Fitting a minibinder to a TfoX N-terminal domain

How can a small helical protein hold on to a surface where oily, aromatic side chains lie among charged ones? It has to shield the first kind from water while leaving the second with water or a suitable partner. Here the surface belongs to a TfoX N-terminal domain-containing protein from Anatilimnocola, and the binder has 65 residues in three helices.

Target sequence: MVHNKLLRSFFVVQGSFRMPVSLTFRQWVRDQLQPSVRGLRDRSMFGGVGIYAGDWFFALLAEDRLYLKVDDSNRADFVAAGMGPFHPFGDDRLVMQYYEVPLEVIEKQALLAAWAAKAIAVAMAAKKPKKSVISKPAKSQNKIQKKTTRKTPSR

Starting binder: EEEEEEEENPSMKEFLEFLELITDGNPSKYGIVLEKLEEIYKKNPGNENLRSMIRMAKRIIKAAQ

Backbone model:
Amino acid sequence: MVHNKLLRSFFVVQGSFRMPVSLTFRQWVRDQLQPSVRGLRDRSMFGGVGIYAGDWFFALLAEDRLYLKVDDSNRADFVAAGMGPFHPFGDDRLVMQYYEVPLEVIEKQALLAAWAAKAIAVAMAAKKPKKSVISKPAKSQNKIQKKTTRKTPSR
Amino acid sequence: EEEEEEEENPSMKEFLEFLELITDGNPSKYGIVLEKLEEIYKKNPGNENLRSMIRMAKRIIKAAQ
């Protein structure tokens, strides 16, 4: 039943590995998430858009669809809405645990906030912080952890 | 001051993140990703990014054995 959407997501225009995400849709989703997601960031990745809460990768955009990270704790919301997981190549052997968010949820910031909060919790429970290794070498971390005087202002 | 040497291709680490993301961290599925990238490359043989991703996938799969 929903296979047509998955096949469209797989469809590669001109033999390229590209899944177009319109600027309008990307901006709309960001606007809908911004009030409720602390540290919201998005970045382009391989023809799609990754979405983070701080360091936690919890959502992605592919074509003009939003997907949220799922495990057993929140999957039922998506299944009840008739939504299924993302297939990055349209191949059943590669299924990501990111389920499509219905448009009626995206349109309602309070509903979206609730669904997003669960997805962020799922990302945190998976214990995979999405920290770029190239952005902060270990030496910088050591420097950041020098704390003894944080509490009292130094003269 | 150096914007972290972006001039060099940090894409191996980004590509590994991509692999782990789309396989849910299951290295036994890395070969499927390589297969799909090679299929796409046959339809777009001049694509430098695809060629680079294929090369990186082969290296990661070899290292994971």

Nothing here is measured in a laboratory: every structure is modelled, and each effect is judged from the model's assessment of the interface. Each variant changes the template, meaning the best binder so far, and is compared with it.

1. Problem: In the starting binder, loop residue Pro10 has no lasting contact with the target, while in helix 1 Glu14 grazes the target's Phe46 and Phe18 rests against it. What does P10M+E14Q+F18L do? Solution: It is predicted to be advantageous and becomes the template. The binder repositions, with Leu18 still on Phe46, Met10 brushing that ring and Gln14 brushing the target's Arg43. The binder's Asn44 gains a backbone hydrogen bond to the target's Gly15. Flexible aliphatic side chains may suit Phe46, but no change can be credited individually.

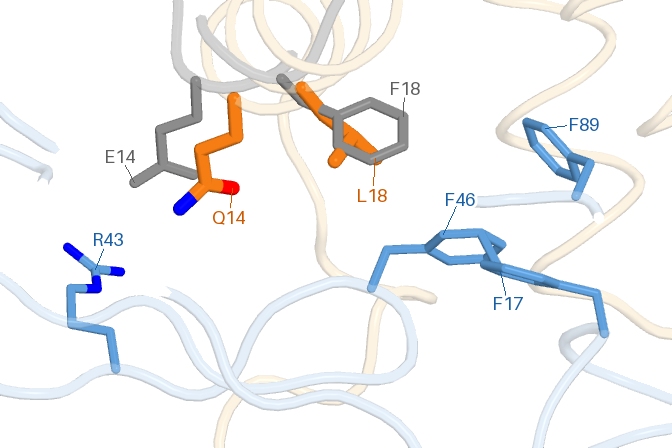
F18L and E14Q near the target's Arg43 and Phe46, with old side chains gray, new ones orange and target residues blue. These views use one predicted model apiece and draw its polar contacts as dashes; some don't hold up in repeat predictions, and the text doesn't count them.

2. Problem: In helix 2, Lys29 lies against the target's Leu94, and Lys36 touches its Phe89 and pairs with its Asp91, close to the like charge of its Arg93. Met53, in helix 3, meets the target's Phe46. How does K29E+K36Y+M53F fare? Solution: It is a far poorer predicted binder. The model cannot place it reliably, so there are no new contacts to interpret. Charge reversal, the removed salt bridge or the added rings could each contribute.

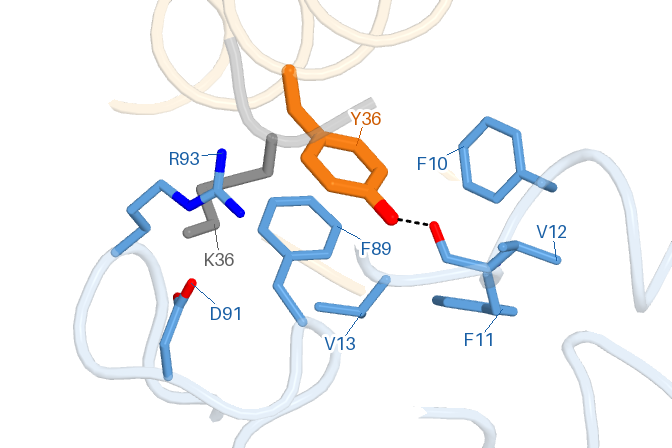
K36Y beside the target's Phe89, Asp91 and Arg93.

3. Problem: In helix 1, Leu21 contacts the target's Phe57, Met96 and Tyr98, Ile22 contacts its Pro88, Phe89 and Leu94, and Thr23 skims Leu94. What follows from L21I+I22V+T23Y? Solution: Binding is predicted to be much worse, with no dependable arrangement of the complex. Isoleucine branches nearer the backbone than leucine, and valine is shorter than isoleucine, so the hydrophobic fit may suffer. The bulky tyrosine is another possible cause.

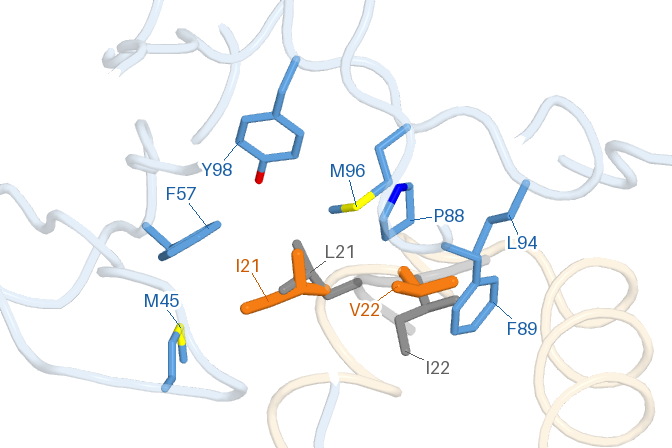
L21I and I22V among the target's Phe57, Pro88, Phe89, Met96 and Tyr98.

4. Problem: Glu3, in the binder's acidic opening loop, makes no persistent contact with the target. Does E3M matter? Solution: The change is predicted to be damaging. Met3 also stays clear of the target, yet the binder moves, settling Met10 against the target's Phe46 and losing Asn44's hydrogen bond to the target's Gly15. Contacts at position 3 do not explain the result.

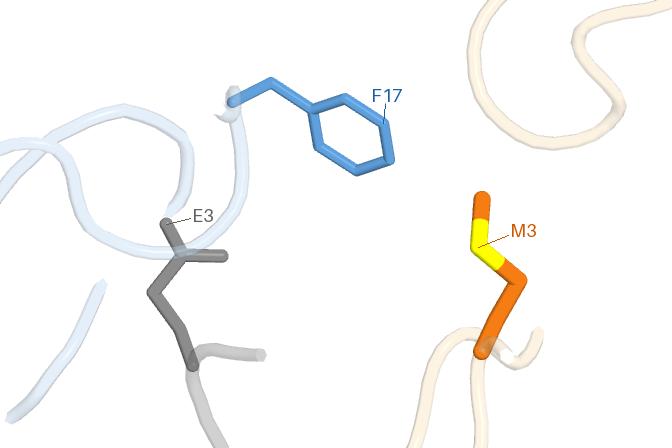
E3M and the target's Phe17, with the old binder superimposed on the new pose.

5. Problem: Val33, in helix 2, sits against the target's Phe89 and Leu94. What happens with the longer side chain of V33M? Solution: This variant is predicted to bind worse. Met33 keeps both partners and the binder's Glu17 gains a salt bridge to the target's Arg43, but Ile40 leaves the target's Phe17 and Met53 leaves its Phe46. The extra length may nudge the helices out of place.

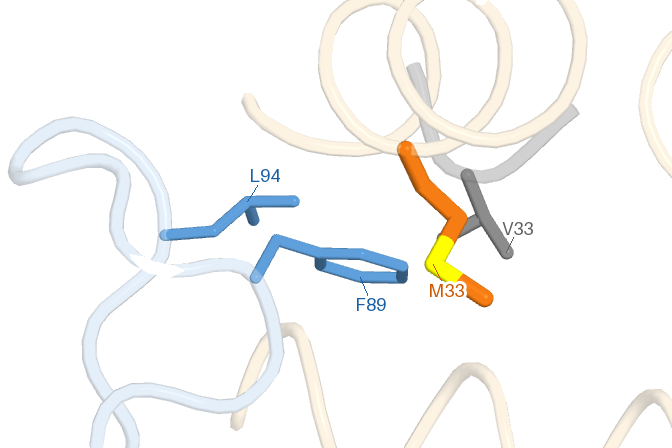
V33M against the target's Phe89 and Leu94.

6. Problem: Asn44, in the loop after helix 2, touches the target's Gln14 and hydrogen-bonds to the backbone there and at Gly15. What is the effect of N44T? Solution: The predicted damage is large. Thr44 finds no lasting partner, and although Leu18 gains the target's Phe17, Ile40 loses that ring and Met53 loses the target's Phe46. Threonine is polar too, but probably lacks the reach and geometry of the asparagine amide.

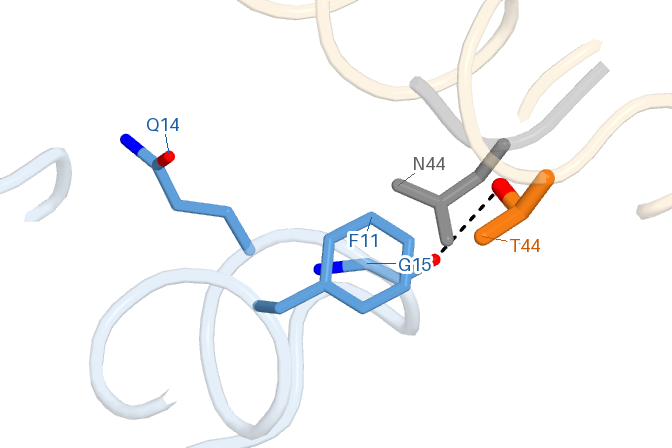
N44T near the target's Gln14 and Gly15.

7. Problem: Lys29 leans on the target's Leu94 from helix 2. What does K29E do by itself? Solution: It gives a much poorer predicted binder. Glu29 still touches Leu94, but Ile22 and Leu37 come off the target's Phe89, and Ile40 comes off its Phe17. The local contact offers no clear explanation, though more negative charge on an already acidic binder may be unfavorable. This change alone could account for much of variant 2's decline.

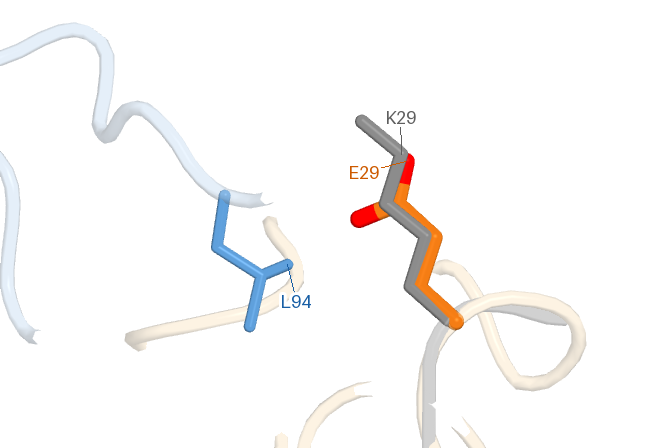
K29E beside the target's Leu94, with the old binder overlaid on the new pose.

8. Problem: The binder's terminal Glu1 has no regular partner, Leu21 meets the target's Phe57, Met96 and Tyr98, and Leu37 in helix 2 meets its Phe46 and Phe89. How does E1K+L21Y+L37K compare? Solution: It is predicted to bind far worse, and no trustworthy complex emerges. A charge between two aromatic rings is probably costly, and tyrosine may not fit Leu21's space, but these effects cannot be separated.

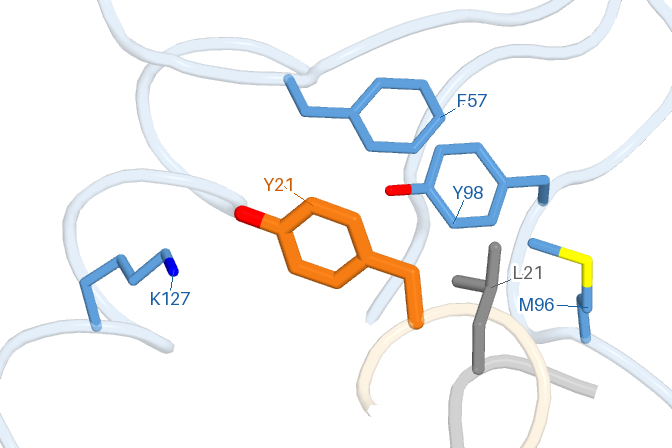
L21Y near the target's Phe57, Met96 and Tyr98.

9. Problem: Glu35, in helix 2, forms a salt bridge with the target's Arg93. What comes of E35R? Solution: The change is predicted to be severely damaging. Arg35 now sits near a like charge. The displaced binder gains contacts, including Glu17 with the target's Arg43, but Ile22 loses the target's Phe89 and Ile40 its Phe17. Turning attraction into repulsion is the likely cause.

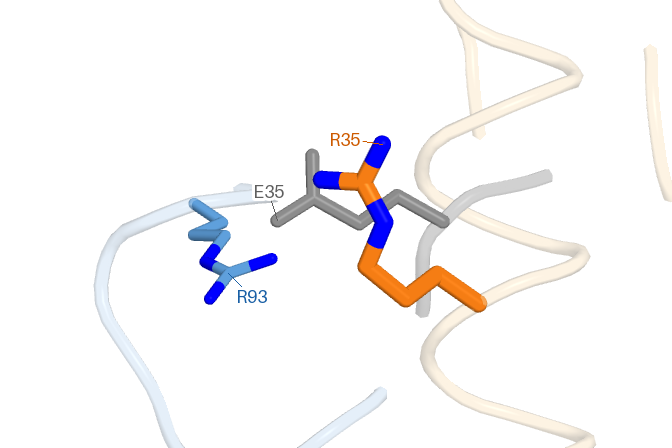
E35R next to the target's Arg93.

10. Problem: The binder's Leu21 reaches the target's Phe57, Met96 and Tyr98, Lys29 reaches its Leu94, and Ile40 in helix 2 reaches its Phe17 and Phe89. Where does L21I+K29Q+I40N lead? Solution: Predicted binding is much worse. Ile21 keeps only Phe57, Gln29 stays on Leu94, and Asn40 disengages. Ile22 and Leu37 also lose Phe89. Glu17 gains polar links to the target's Arg43 and Tyr52, which apparently cannot make up for so much lost hydrophobic contact.

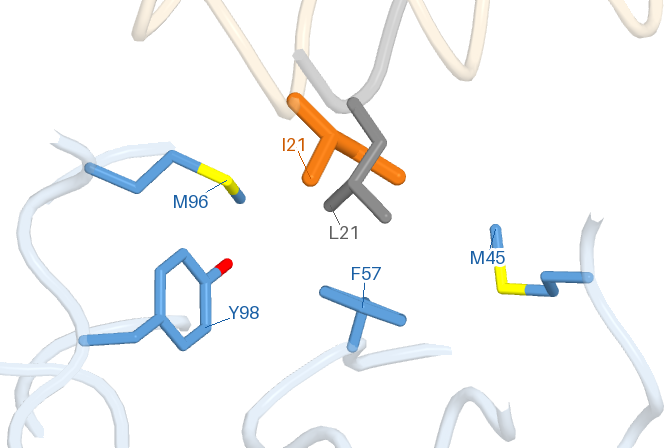
L21I with the target's Met45, Phe57, Met96 and Tyr98.

11. Problem: The binder's loop residues Glu6 and Asn47 have no consistent target contacts, while Leu37 touches the target's Phe46 and Phe89. What about E6S+L37I+N47F? Solution: This is a far poorer predicted binder. None of the new side chains engages the target, and Ile40 loses the target's Phe17 and Phe89. Leucine's shape may matter at position 37, since its isomer keeps neither partner, although the loop changes could also be responsible.

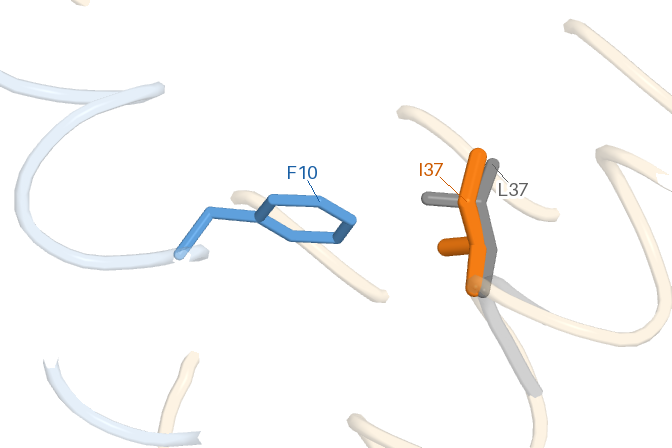
L37I and the target's Phe10, with the old binder aligned onto the new pose.

12. Problem: In helix 1, Lys13 stays off the target, Leu21 touches the target's Phe57, Met96 and Tyr98, and Ile22 touches its Pro88, Phe89 and Leu94. How does K13A+L21F+I22L turn out? Solution: It is predicted to be highly damaging. Phe21 trades Tyr98 for the target's Leu60, and Leu22 lets go of Leu94. Despite a new salt bridge from Asp24 to the target's Lys69, Ile32 and Val33 lose Leu94 and Leu37 loses Phe89. Reshaping helix 1 may pry helix 2 away.

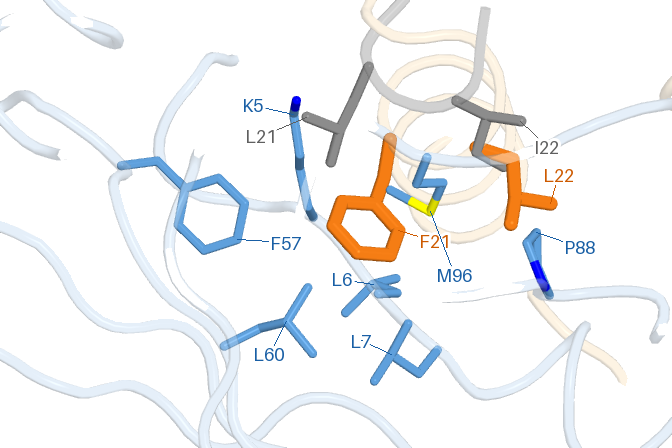
L21F and I22L near the target's Phe57, Leu60, Pro88 and Met96.

13. Problem: Neither Glu5 in the opening loop nor Leu50 in helix 3 holds on to the target, whereas Leu37 lies against the target's Phe46 and Phe89. What does E5K+L37N+L50F yield? Solution: The variant is predicted to bind much worse, and its placement is too uncertain to read. A short polar amide probably suits those rings badly, though the larger Phe50 might also disturb the binder's own fold.

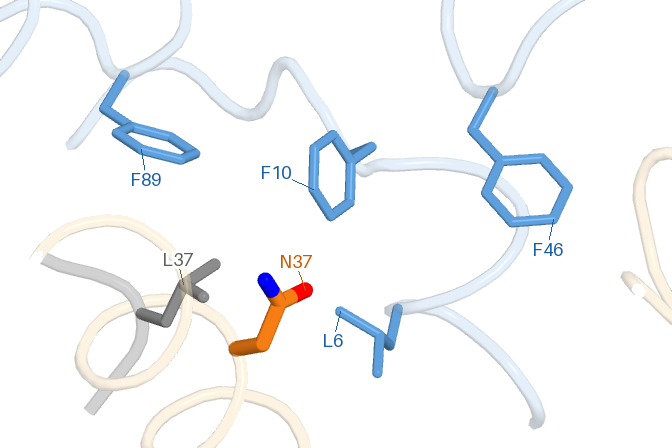
L37N near the target's Phe10, Phe46 and Phe89.

14. Problem: Lys36, in helix 2, touches the target's Phe89 and forms a salt bridge with its Asp91, close to its positive Arg93. What is the result of K36L? Solution: It is a better predicted binder and becomes the template. Leu36 nestles against all three residues. As the binder adjusts, Met10 and Leu21 settle on the target's Phe46 and Leu18 on its Phe17, while Leu21 loses the target's Tyr98, and Ile32 and Val33 lose its Leu94. Hydrophobic contact and relief from repulsion by Arg93 probably outweigh the salt bridge.

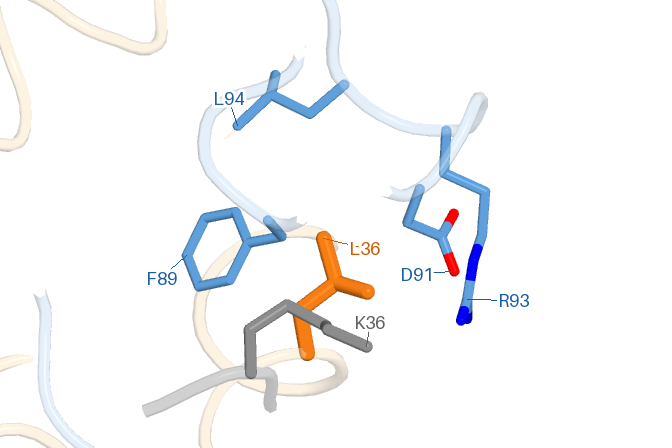
K36L beside the target's Phe89, Asp91 and Arg93.

15. Problem: In this template, the binder's Glu17 pairs with the target's Arg43, Leu18 touches its Phe17 and Phe46, and Leu50 touches its Gly15. How does E17Q+L18K+L50A perform? Solution: Binding is predicted to be far worse. Gln17 and Ala50 lose contact, while Lys18 lies against the target's Met45 and Phe46. Removing a salt bridge, placing a charge on an oily surface and shortening a hydrophobic side chain could all contribute.

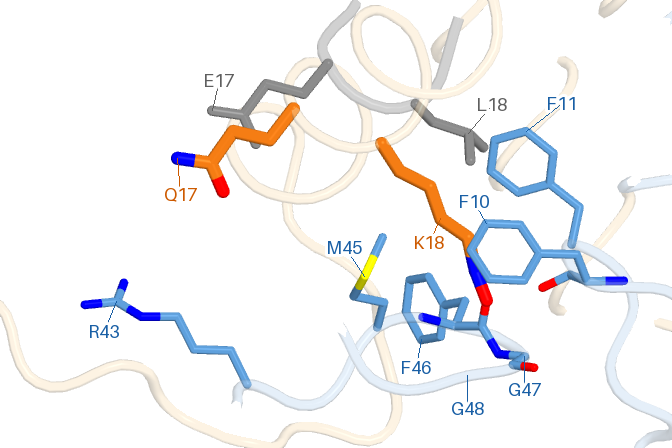
L18K and E17Q near the target's Arg43, Met45 and Phe46.

16. Problem: The binder's Glu7, in the opening loop, and Asn49, in helix 3, have no stable target partners, while Ile22 contacts the target's Pro88, Phe89, Leu94 and Met96. What does E7Q+I22M+N49M bring? Solution: It is predicted to be advantageous and is carried forward as the template. Met22 keeps Pro88 and Phe89 and exchanges the other two for the target's Phe10 and Phe11. Met49 and Met53 gain the target's Phe46, Leu21 moves from that ring to its Met45 and Tyr98, and Gln7 stays clear. Pliable methionines may fit well among these rings, though no change is tested alone.

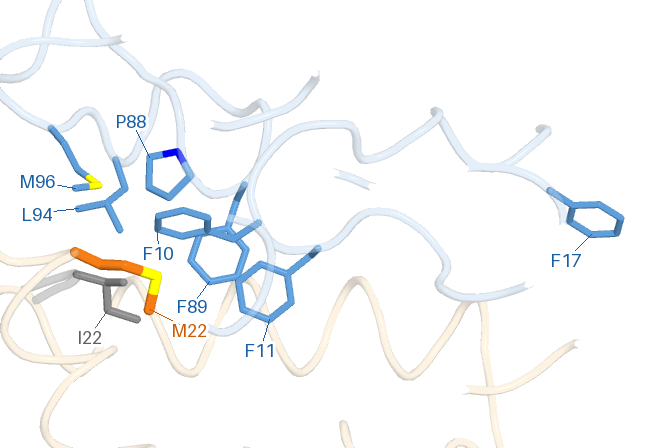
I22M among the target's Phe10, Phe11, Pro88 and Phe89.

17. Problem: The binder's Glu2, in the opening loop, lacks a regular partner. Leu21 touches the target's Met45, Phe57, Met96 and Tyr98, and Met22 touches its Phe10, Phe11, Pro88 and Phe89. What happens with E2W+L21Y+M22I? Solution: The result is a much poorer predicted binder. Trp2 only grazes the target's Arg18. Tyr21 hydrogen-bonds to the target's Tyr52 but gives up Met96 and Tyr98, while Ile22 loses Phe11 and regains the target's Leu94 and Met96. Tyrosine may fit less well than leucine, though the other changes cloud that inference.

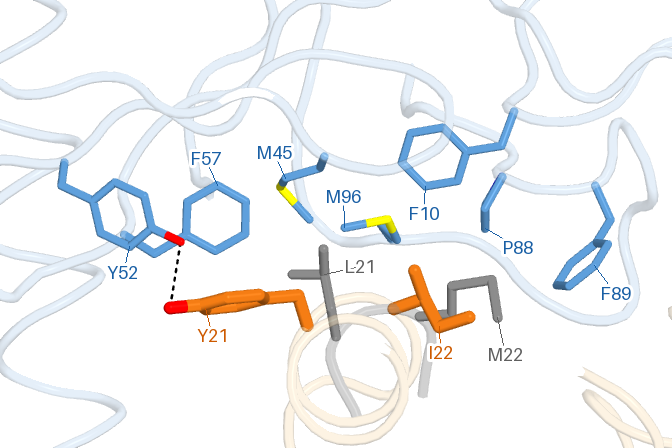
M22I and L21Y near the target's Phe10, Tyr52, Phe57 and Phe89.

The best design overall is variant 16, carrying E7Q+P10M+E14Q+F18L+I22M+K36L+N49M. It is predicted to bind far better than the starting binder, and its interface is modelled with confidence.

Final binder: EEEEEEQENMSMKQFLELLELMTDGNPSKYGIVLELLEEIYKKNPGNEMLRSMIRMAKRIIKAAQ

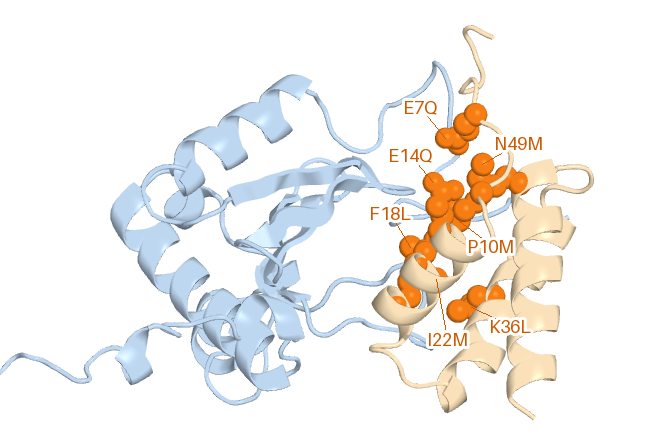
The final complex, with the target pale blue, the binder pale orange and side chains that differ from the start as orange spheres.

What does this target want? The predictions favor aliphatic side chains across its aromatic surface. The binder's Met10, Leu18, Met49 and Met53 gather around the target's Phe46. Met22, Leu37 and Ile40 each touch the target's Phe11 and Phe89, with compact Val33 and uncharged Leu36 adding to Phe89. Leu21 spans the target's Met45, Phe57, Met96 and Tyr98. Every variant replacing Leu21 or Leu37 is predicted to bind far worse, though always with other changes present.

Around this core, the predictions favor acids facing the target's arginines: Glu35 at Arg93 and, less directly tested, Glu17 at Arg43. They also favor keeping the binder's Asn44. They disfavor arginine at binder position 35, glutamate at 29 and methionine at 3 or 33 and, more tentatively, polar or charged side chains at 18, 37 and 40.